The target is a YolD-like protein from Domibacillus, possibly a single domain of it: MPKPPMNDTISIYDPITGGPEYVEQPLVDDYGRPKVREPRKSKARVQPEVKMITTSDGETFESHLAIDVPPETFVQRGQEIKWTDRFGQEVKGRIGEIDETLNFSGTKVYFRTVYTGKAPPR

The starting binder is an 82-residue helical minibinder: SRRFTPAQRRIARELRRALLAAAARDPWLGNNFRDFMKRDRRLMLAVRRAMTRREQARFGDAIDEGDFDEAARIVAEAEAAA

Co-folded model of the target and the binder:
């Protein structure tokens, strides 16, 4: 199956949510920061590239990373991604858009690409 | 029903050309594979309608392997068999 070279590792931070079952929203700590679960690690292909991304909702944001992940890696808009580059610098961003590369028949996902930035639309 | 109308044969030639061009490039240099699968998907869908189920499965398997030379051969064989 076609798979980008997954030579990078990323950390995915899932927000903790709560509240009434009909209104789910992120829980926050005493400083207003979203509470997050322990990070999930994933293999990835990280491409530092700056480009304007138009979301499926028609909004735009500046993406700083394009990240290919295996189809089994759970990704969702709003998740925070952390990546340490080869120089040891931490690069953080929030997923603003997710794209899929499908097989010939459209029945299988080869891989997903997430686009991250500092303040993508929710 | 007739397989590979003249219009479908024109699309098949365009698809084979795109597949051979993709085969000549490193699929993982930049986003070459992703861009090919997105840009040329309409050609693949149009040619799929002229293929038998067996030909579709063989073509899909070649794409799954990233073997674009084989995918192009399968299109040519399907045209010849039609």
């Amino acid at each position: 199956m076609p798979k980008p070279p997954m030579n990078d590792t990323i950390s995915i931070y899932d927000p903790i949510t709560g509240g009434p079952e009909y209104v789910e929203q992120p829980l926050v700590d005493d400083y207003g920061r979203p509470k997050v679960r322990e990070p999930r690690k994933s293999k990835a292909r990280v491409q530092p590239e700056v480009k304007m991304i138009t979301t499926s909702d028609g909004e735009t944001f500046e993406s700083h990373l394009a990240i290919d992940v295996p189809p089994e890696t759970f990704v969702q808009r709003g998740q925070e991604i952390k990546w340490t580059d080869r120089f040891g610098q931490e690069v953080k961003g929030r997923i603003g858009e997710i794209d899929e590369t499908l097989n010939f028949s459209g029945t299988k996902v080869y891989f997903r690409t997430v686009y991250t930035g500092k303040a993508p639309p929710r | 029903s007739r397989r590979f109308t003249p219009a479908q044969r024109r699309i098949a030639r365009e698809l084979r050309r795109a597949l051979l061009a993709a085969a000549a490039r490193d699929p993982w240099l930049g986003n070459n594979f992703r861009d090919f699968m997105k840009r040329d998907r309409r050609l693949m869908l149009a040619v799929r309608r002229a293929m038998t189920r067996r030909e579709q499965a063989r073509f899909g398997d070649a794409i799954d392997e990233g073997d674009f030379d084989e995918a192009a051969r399968i299109v040519a064989e399907a045209e010849a068999a039609a």

The site on the target combines strands and loops. The strands supply polar residues such as Arg45, Gln47, Asp99 and Thr101, along with the aromatics Tyr110, Phe111 and Tyr115. The loops supply a proline-rich N-terminus, Met1 to Pro5, as well as Asn103 and Phe104. The binder meets this surface with its second and third helices and the loop leading into helix 2.

All structures and binding effects described here are computed, and none has been measured. Each design makes one or two swaps in the best binder so far, which we call the incumbent.

## Design 1: Asn31Ser and Arg48Ile

With Asn31Ser and Arg48Ile, predicted binding gets far worse. In the incumbent, loop residue Asn31 hydrogen-bonds to target Gln47, and Arg48 on helix 2 lies against target Phe104. The variant cannot be placed reliably on the target. Serine may be too short for the bond and isoleucine a poor fit to the ring, but we cannot separate the two effects.

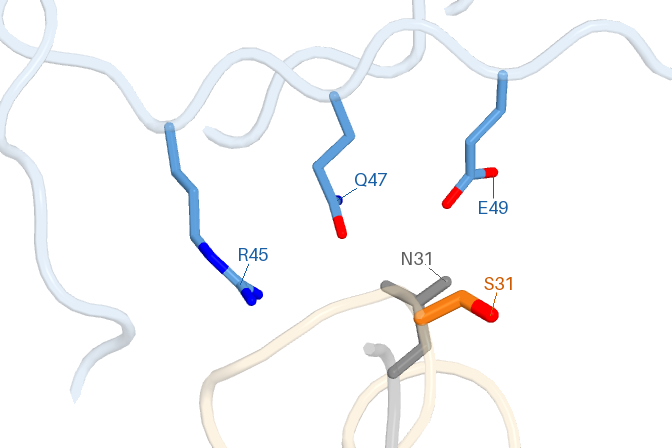
Asn31Ser beside target Arg45, Gln47 and Glu49, with the old side chain gray, the new one orange and the target's residues blue. Dashes in these pictures mark polar contacts in a single prediction; the text goes by what most predictions agree on, which may be fewer bonds.

## Design 2: Arg41Trp and Gly60Ala

The Arg41Trp, Gly60Ala variant is predicted to bind worse. Arg41, on helix 2, hydrogen-bonds to the backbone of target Asn103 and Phe104, which tryptophan only grazes. On helix 3, Ala60 meets Phe104 more fully than glycine does, and binder Arg34 gains a salt bridge to target Asp68. These added contacts evidently do not pay for the pair of swaps.

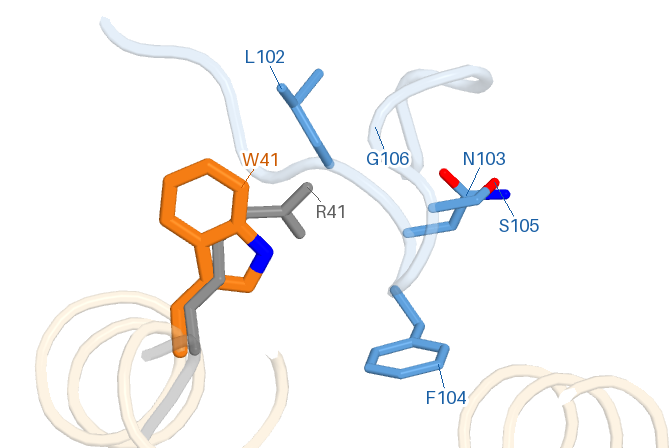
Arg41Trp beside the target stretch from Leu102 to Gly106.

## Design 3: Gly66Val

Gly66Val versus the incumbent: a large predicted advantage to the incumbent. Gly66 sits in the binder loop after helix 3 and has no lasting contact with the target, and the variant yields no trustworthy bound structure. The contacts do not explain this result.

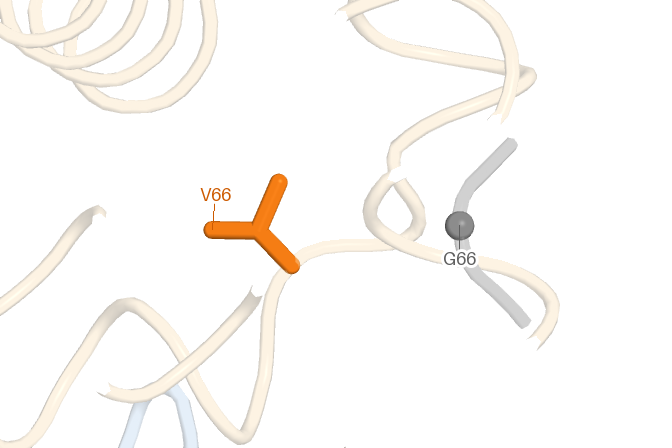
Gly66Val, with the variant laid onto the earlier design's pose and no target residue near enough to draw.

## Design 4: Gly60Thr

As a result of Gly60Thr, predicted affinity decreases. Threonine rests against target Phe104, which glycine hardly reaches. Binder Met37 and Arg41 also settle against that target loop, but Arg41 loses its hydrogen bond to the Asn103 backbone. Both designs that enlarge position 60 lose ground, so extra bulk here may shift how the loop sits.

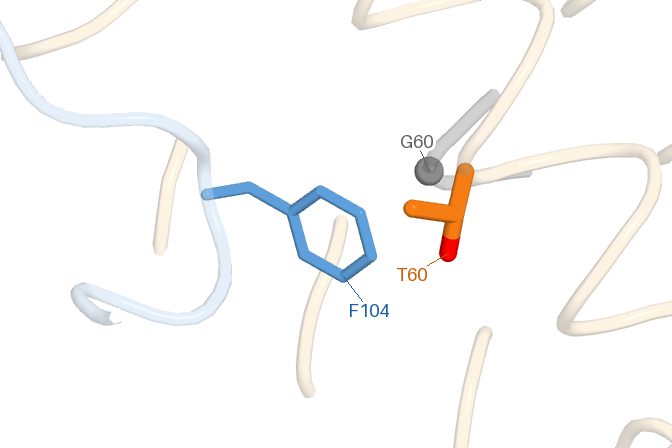
Gly60Thr beside target Phe104.

## Design 5: Trp28Ile

With Trp28Ile, the binder is expected to hold the target far less avidly. Trp28, in the loop before helix 2, lies against target Pro2, Lys3, Pro4, Pro5 and Phe111, while its backbone hydrogen-bonds to target Arg45. With isoleucine, no dependable binding mode emerges. Prolines stack well on broad aromatic faces, and a small branched side chain probably cannot replace the indole.

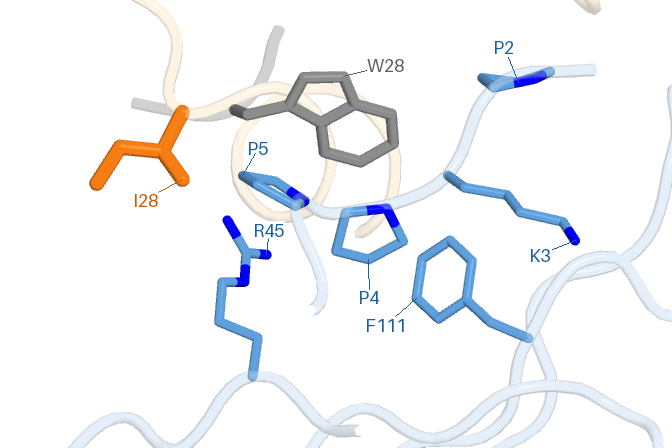
Trp28Ile among target Pro2 to Pro5, Arg45 and Phe111.

## Design 6: Asn31Gln and Leu45Ile

The Asn31Gln, Leu45Ile variant performs far worse than the incumbent in the prediction, and its position on the target is uncertain. Glutamine keeps the amide that Asn31 offers target Gln47 but carries it one carbon farther out. Binder Leu45, on helix 2, only brushes target Phe104. A misplaced amide is a plausible cause, although beta-branched isoleucine could also unsettle the helix.

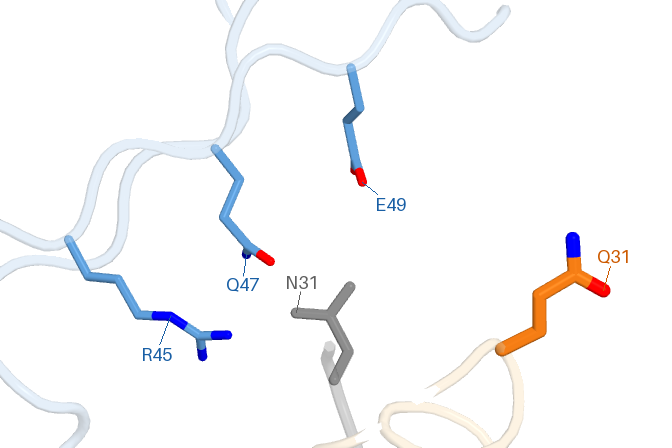
Asn31Gln near target Arg45, Gln47 and Glu49, with the variant laid onto the earlier design's pose.

## Design 7: Met37Arg and Arg41Tyr

When it comes to Met37Arg with Arg41Tyr, both on helix 2, modelled binding gets far worse. Met37 normally rests on target Thr101, and Arg41 bonds to the backbone of target Asn103 and Phe104. The variant gives no reliable complex to inspect. One swap puts a charge at a packing contact and the other removes a flexible hydrogen-bond donor, so either could be responsible.

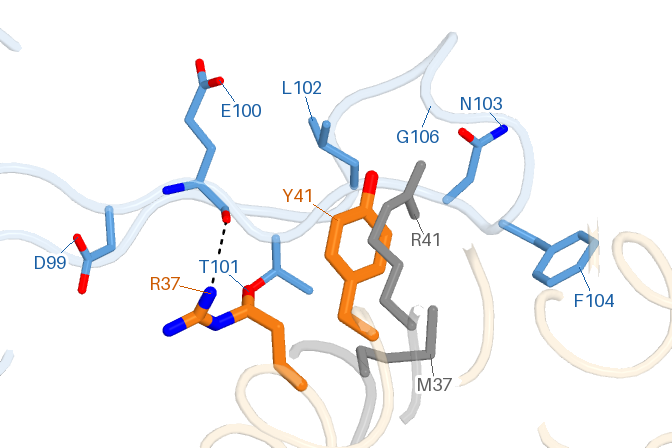
Met37Arg and Arg41Tyr along target Asp99 to Phe104 and Gly106.

## Design 8: Arg48His

The Arg48His variant is predicted to bind about as well as the incumbent. Histidine lies against target Phe104 as arginine does, perhaps because both offer the ring a flat group. Binder Met37 trades target Thr101 for Asn103 and Phe104, while binder Arg41 leans on Phe104 and loses its bond to Asn103. A tie leaves the starting design as the incumbent.

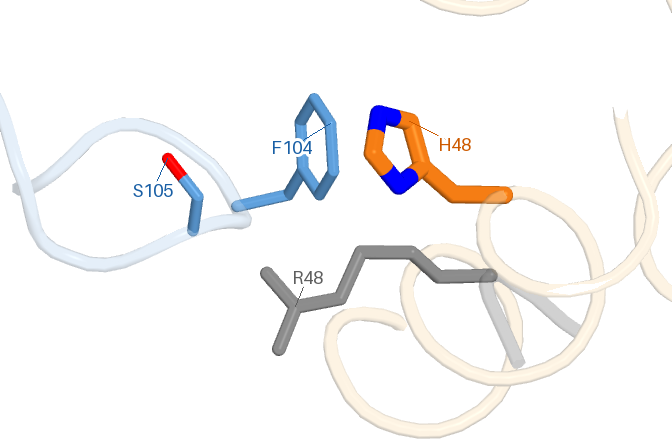
Arg48His beside target Phe104 and Ser105.

## Design 9: Leu29Glu

Leu29Glu versus the incumbent: the predicted advantage goes to the variant. This loop position, next to binder Trp28, makes only glancing contact with target Arg45 before and after the swap. No new contact appears, and binder Arg41 even loses its bond to the backbone of target Phe104.

The contacts therefore do not account for the gain. Glutamate may be attracted to Arg45 at a distance, or may suit the loop better than an oily leucine. Leu29Glu is carried forward in the new incumbent.

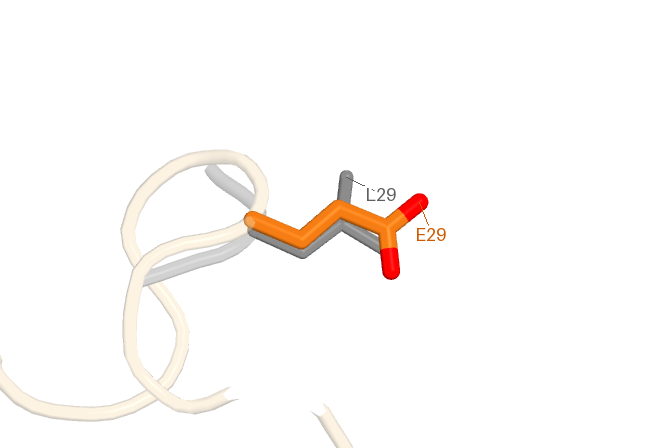
Leu29Glu, with no target residue close enough to be drawn.

## Design 10: Asn32Arg and Arg48Phe

After Asn32Arg and Arg48Phe, predicted affinity holds. Position 32, early in helix 2, stays clear of the target, and Phe48 keeps the contact with target Phe104, again with a flat group. Binder Met37 gains contact with target Asn103 and Phe104, binder Arg41 moves its backbone bond from the former to the latter, and binder Ile63 leaves target Tyr110. Neither swap is kept.

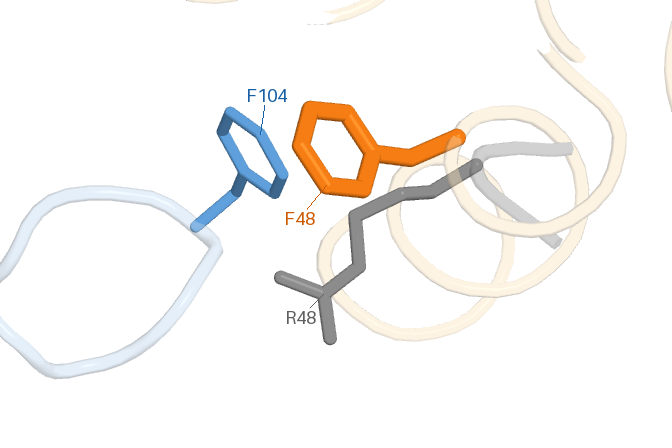
Arg48Phe beside target Phe104, with the old binder laid onto the new pose.

## Design 11: Trp28Tyr

With Trp28Tyr, the binder is predicted to bind far less avidly, and no convincing complex forms. Tyrosine is aromatic, yet it fails as isoleucine does. The likely lesson is that spanning the target's N-terminal prolines and Phe111 takes the size and shape of tryptophan's fused rings.

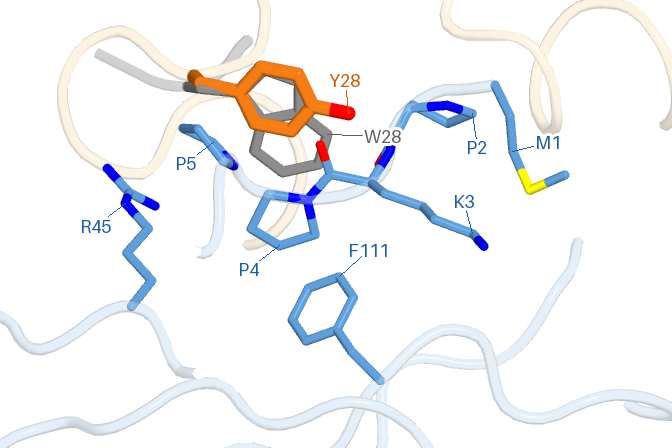
Trp28Tyr among target Met1 to Pro5, Arg45 and Phe111.

## Design 12: Ala22Asn

The Ala22Asn variant performs on par with the incumbent in the prediction. Neither residue at this helix 1 position engages the target, and the interface is unchanged. The position appears to tolerate a polar side chain without profiting from it, and alanine stays.

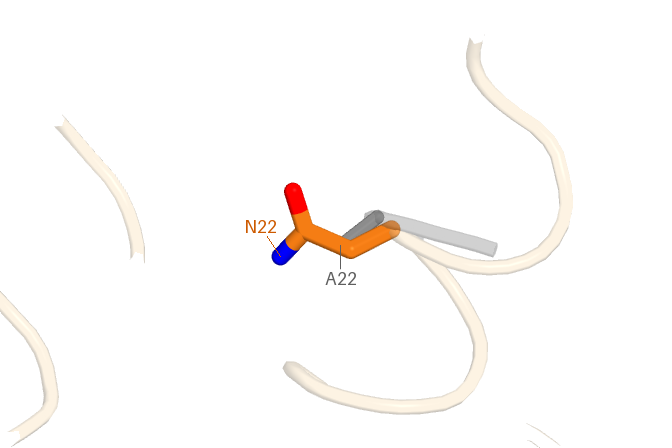
Ala22Asn, with no target residue within drawing range.

## Design 13: Asp61Arg

As for Asp61Arg, computed binding stays about where it was. Helix 3 carries several interface residues, but neither aspartate nor arginine at 61 keeps in contact with the target. That probably explains why even a charge reversal matters so little. The swap is dropped.

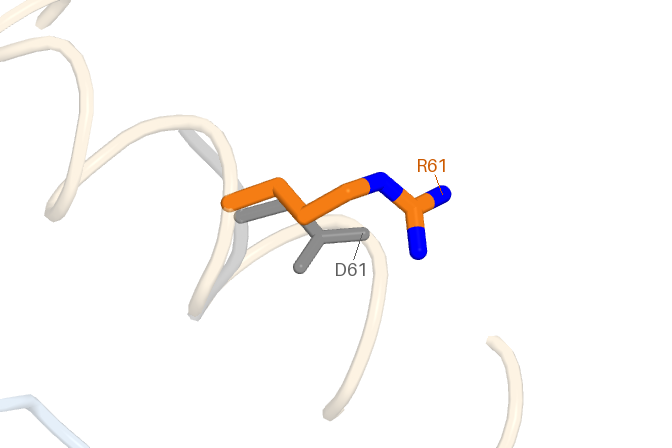
Asp61Arg, with no target residue near enough to show.

## Design 14: Asn31Gly and Val47Ile

The Asn31Gly, Val47Ile variant is predicted to bind far worse. Glycine gives up the hydrogen bond to target Gln47, while binder position 47, on helix 2, stays off the target. Binder Gly30 and Arg34 bond to Gln47 instead, but Arg34 now sits near the like charge of target Arg45. Farther away, binder Ile63 leaves target Tyr110, and binder Asp64 loses its backbone bond to target Met1.

Serine, glutamine and glycine at 31 all accompany large losses. This suggests that asparagine matters, although each comes with a second swap.

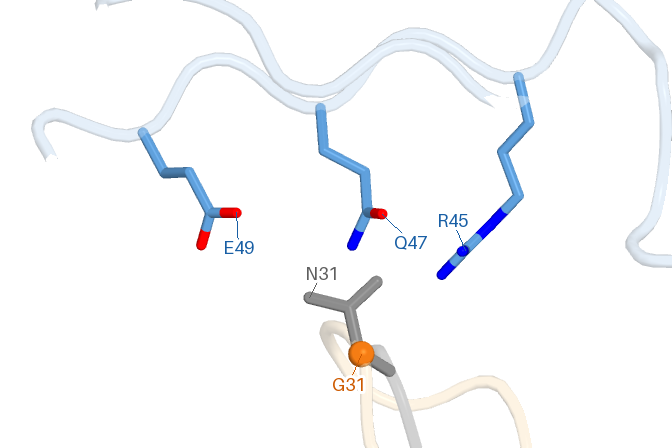
Asn31Gly beside target Arg45, Gln47 and Glu49.

## Design 15: Leu45Glu and Ala82Ser

As a result of Leu45Glu and Ala82Ser, modelled affinity decreases. Neither binder position, one on helix 2 and one at the C-terminus, engages the target in the incumbent or the variant. Binder Arg41 actually regains its bond to the backbone of target Phe104, so the contacts leave the loss unexplained.

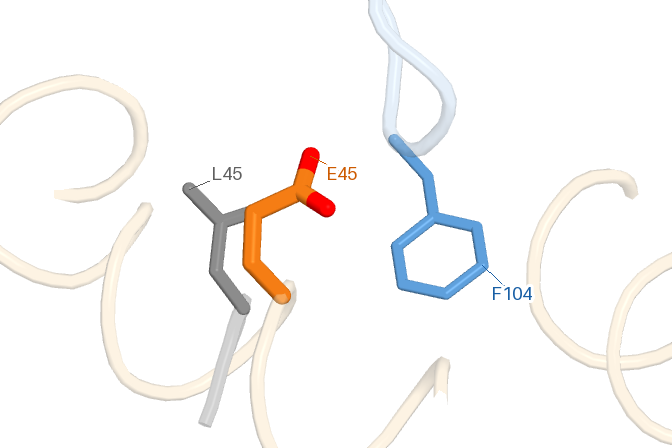
Leu45Glu near target Phe104.

## Design 16: Arg48Phe and Ala57Asp

With Arg48Phe and Ala57Asp, the binder is expected to bind less avidly. Phe48 again meets target Phe104, and position 57 on helix 3 has no stable target partner before or after. The surrounding contacts shift as in design 10, except that binder Met37 also leaves target Thr101. Since Arg48Phe is part of a tie there, suspicion falls on Asp57, but no design tests it alone.

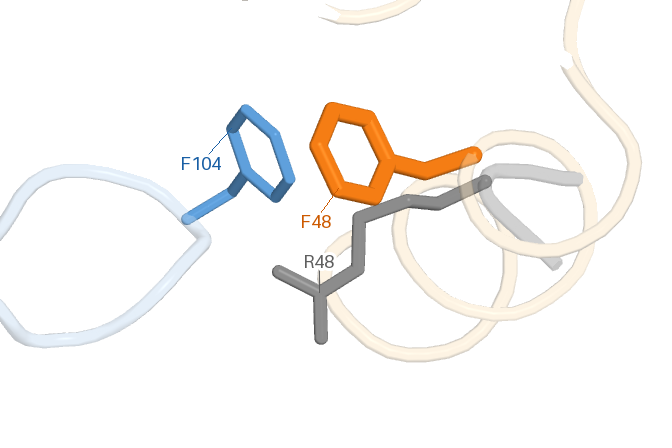
Arg48Phe next to target Phe104, with the old binder laid onto the new pose.

## Design 17: Gly30Ala and Met37Phe

The Gly30Ala, Met37Phe variant is computed to perform far worse than the incumbent, with no well-defined placement on the target. The backbone of binder Gly30 hydrogen-bonds to target Arg45, possibly in a loop shape that alanine resists. Phenylalanine at 37 may be too rigid for the space beside target Thr101. Either swap could do the damage.

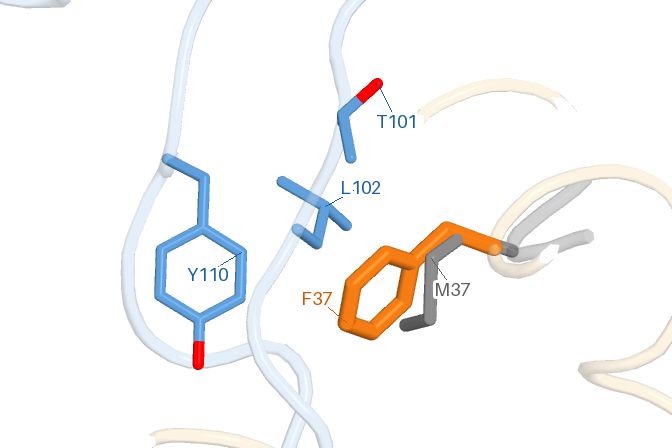
Met37Phe beside target Thr101, Leu102 and Tyr110.

## Design 18: Met37Leu

When it comes to Met37Leu alone, predicted binding gets far worse, and the bound arrangement becomes uncertain. Leucine is hydrophobic and close to methionine in size, so those properties are not enough. Taken with the arginine and phenylalanine designs, this suggests that the space by target Thr101 suits a slender, flexible, uncharged chain.

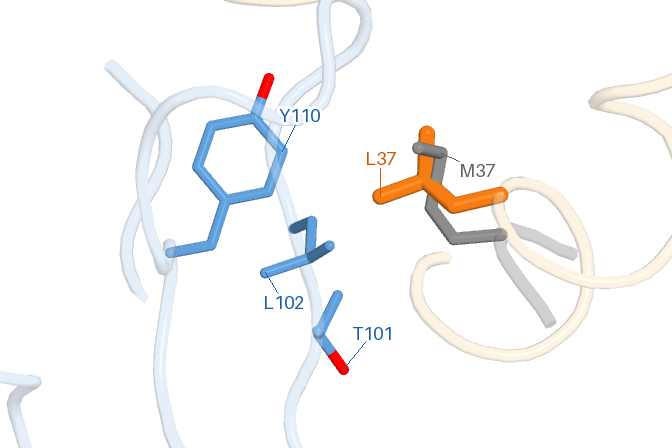
Met37Leu beside target Thr101, Leu102 and Tyr110.

## Design 19: Gly66Val and Glu70Arg

Gly66Val with Glu70Arg versus the incumbent: the predicted advantage goes to the variant, and both swaps are kept. Val66 makes a nonpolar contact with target Pro2 that glycine lacks. Position 70, on helix 4, stays off the target, and binder Arg41 loses its bond to the backbone of target Asn103.

Recall that Gly66Val alone fares far worse in design 3. Here it has both Glu29 and Arg70 for company, so its effect seems to depend on context, and we cannot credit the Pro2 contact alone.

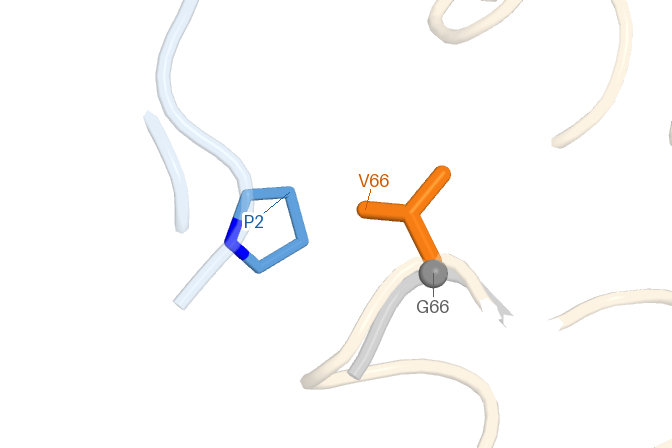
Gly66Val beside target Pro2.

## The overall best

Design 19 is the best, carrying Leu29Glu, Gly66Val and Glu70Arg, and it is predicted to bind far better than the start, with a confidently modelled interface. Its sequence is: SRRFTPAQRRIARELRRALLAAAARDPWEGNNFRDFMKRDRRLMLAVRRAMTRREQARFGDAIDEVDFDRAARIVAEAEAAA

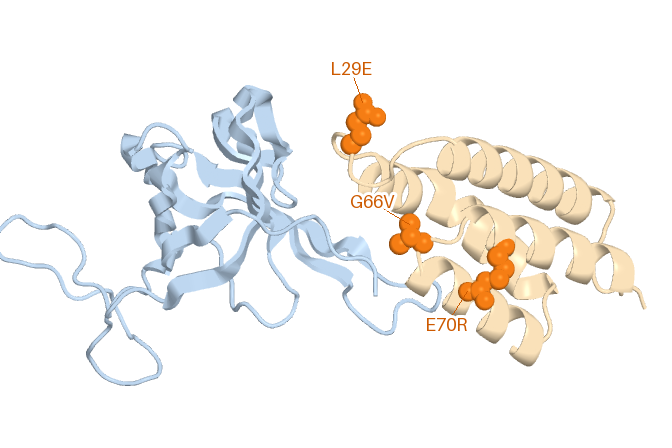
The whole final complex, with the target pale blue, the binder pale orange and the side chains that differ from the start as orange spheres.

## What this target wants

The predictions favor a binder loop with tryptophan at 28 for the target's N-terminal prolines and Phe111. They also favor, on the weaker evidence of paired swaps, glycine at 30 for target Arg45 and asparagine at 31 for target Gln47. On helix 2 they favor methionine at 37, against target Thr101. Around target Phe104 there is more freedom: binder position 48 accepts arginine, histidine and, in one pairing, phenylalanine, and the best design does without the hydrogen bonds of binder Arg41.

Other contacts appear in both the starting and final designs but are never tested by a swap. Binder Phe33 sits among target Pro2, Thr101, Tyr110 and Phe111, binder Met44 and Phe59 meet target Phe104, and binder Ile63 and Asp64 meet target Tyr110. Binder Arg34 hydrogen-bonds to target Tyr115, and binder Lys38 forms a salt bridge with target Asp99.

At the edge of the interface, the predictions favor glutamate at binder position 29 and, on that background, valine at 66 together with arginine at 70. They argue against valine at 66 on its own, added bulk at 60, and even conservative replacements for Trp28 or Met37.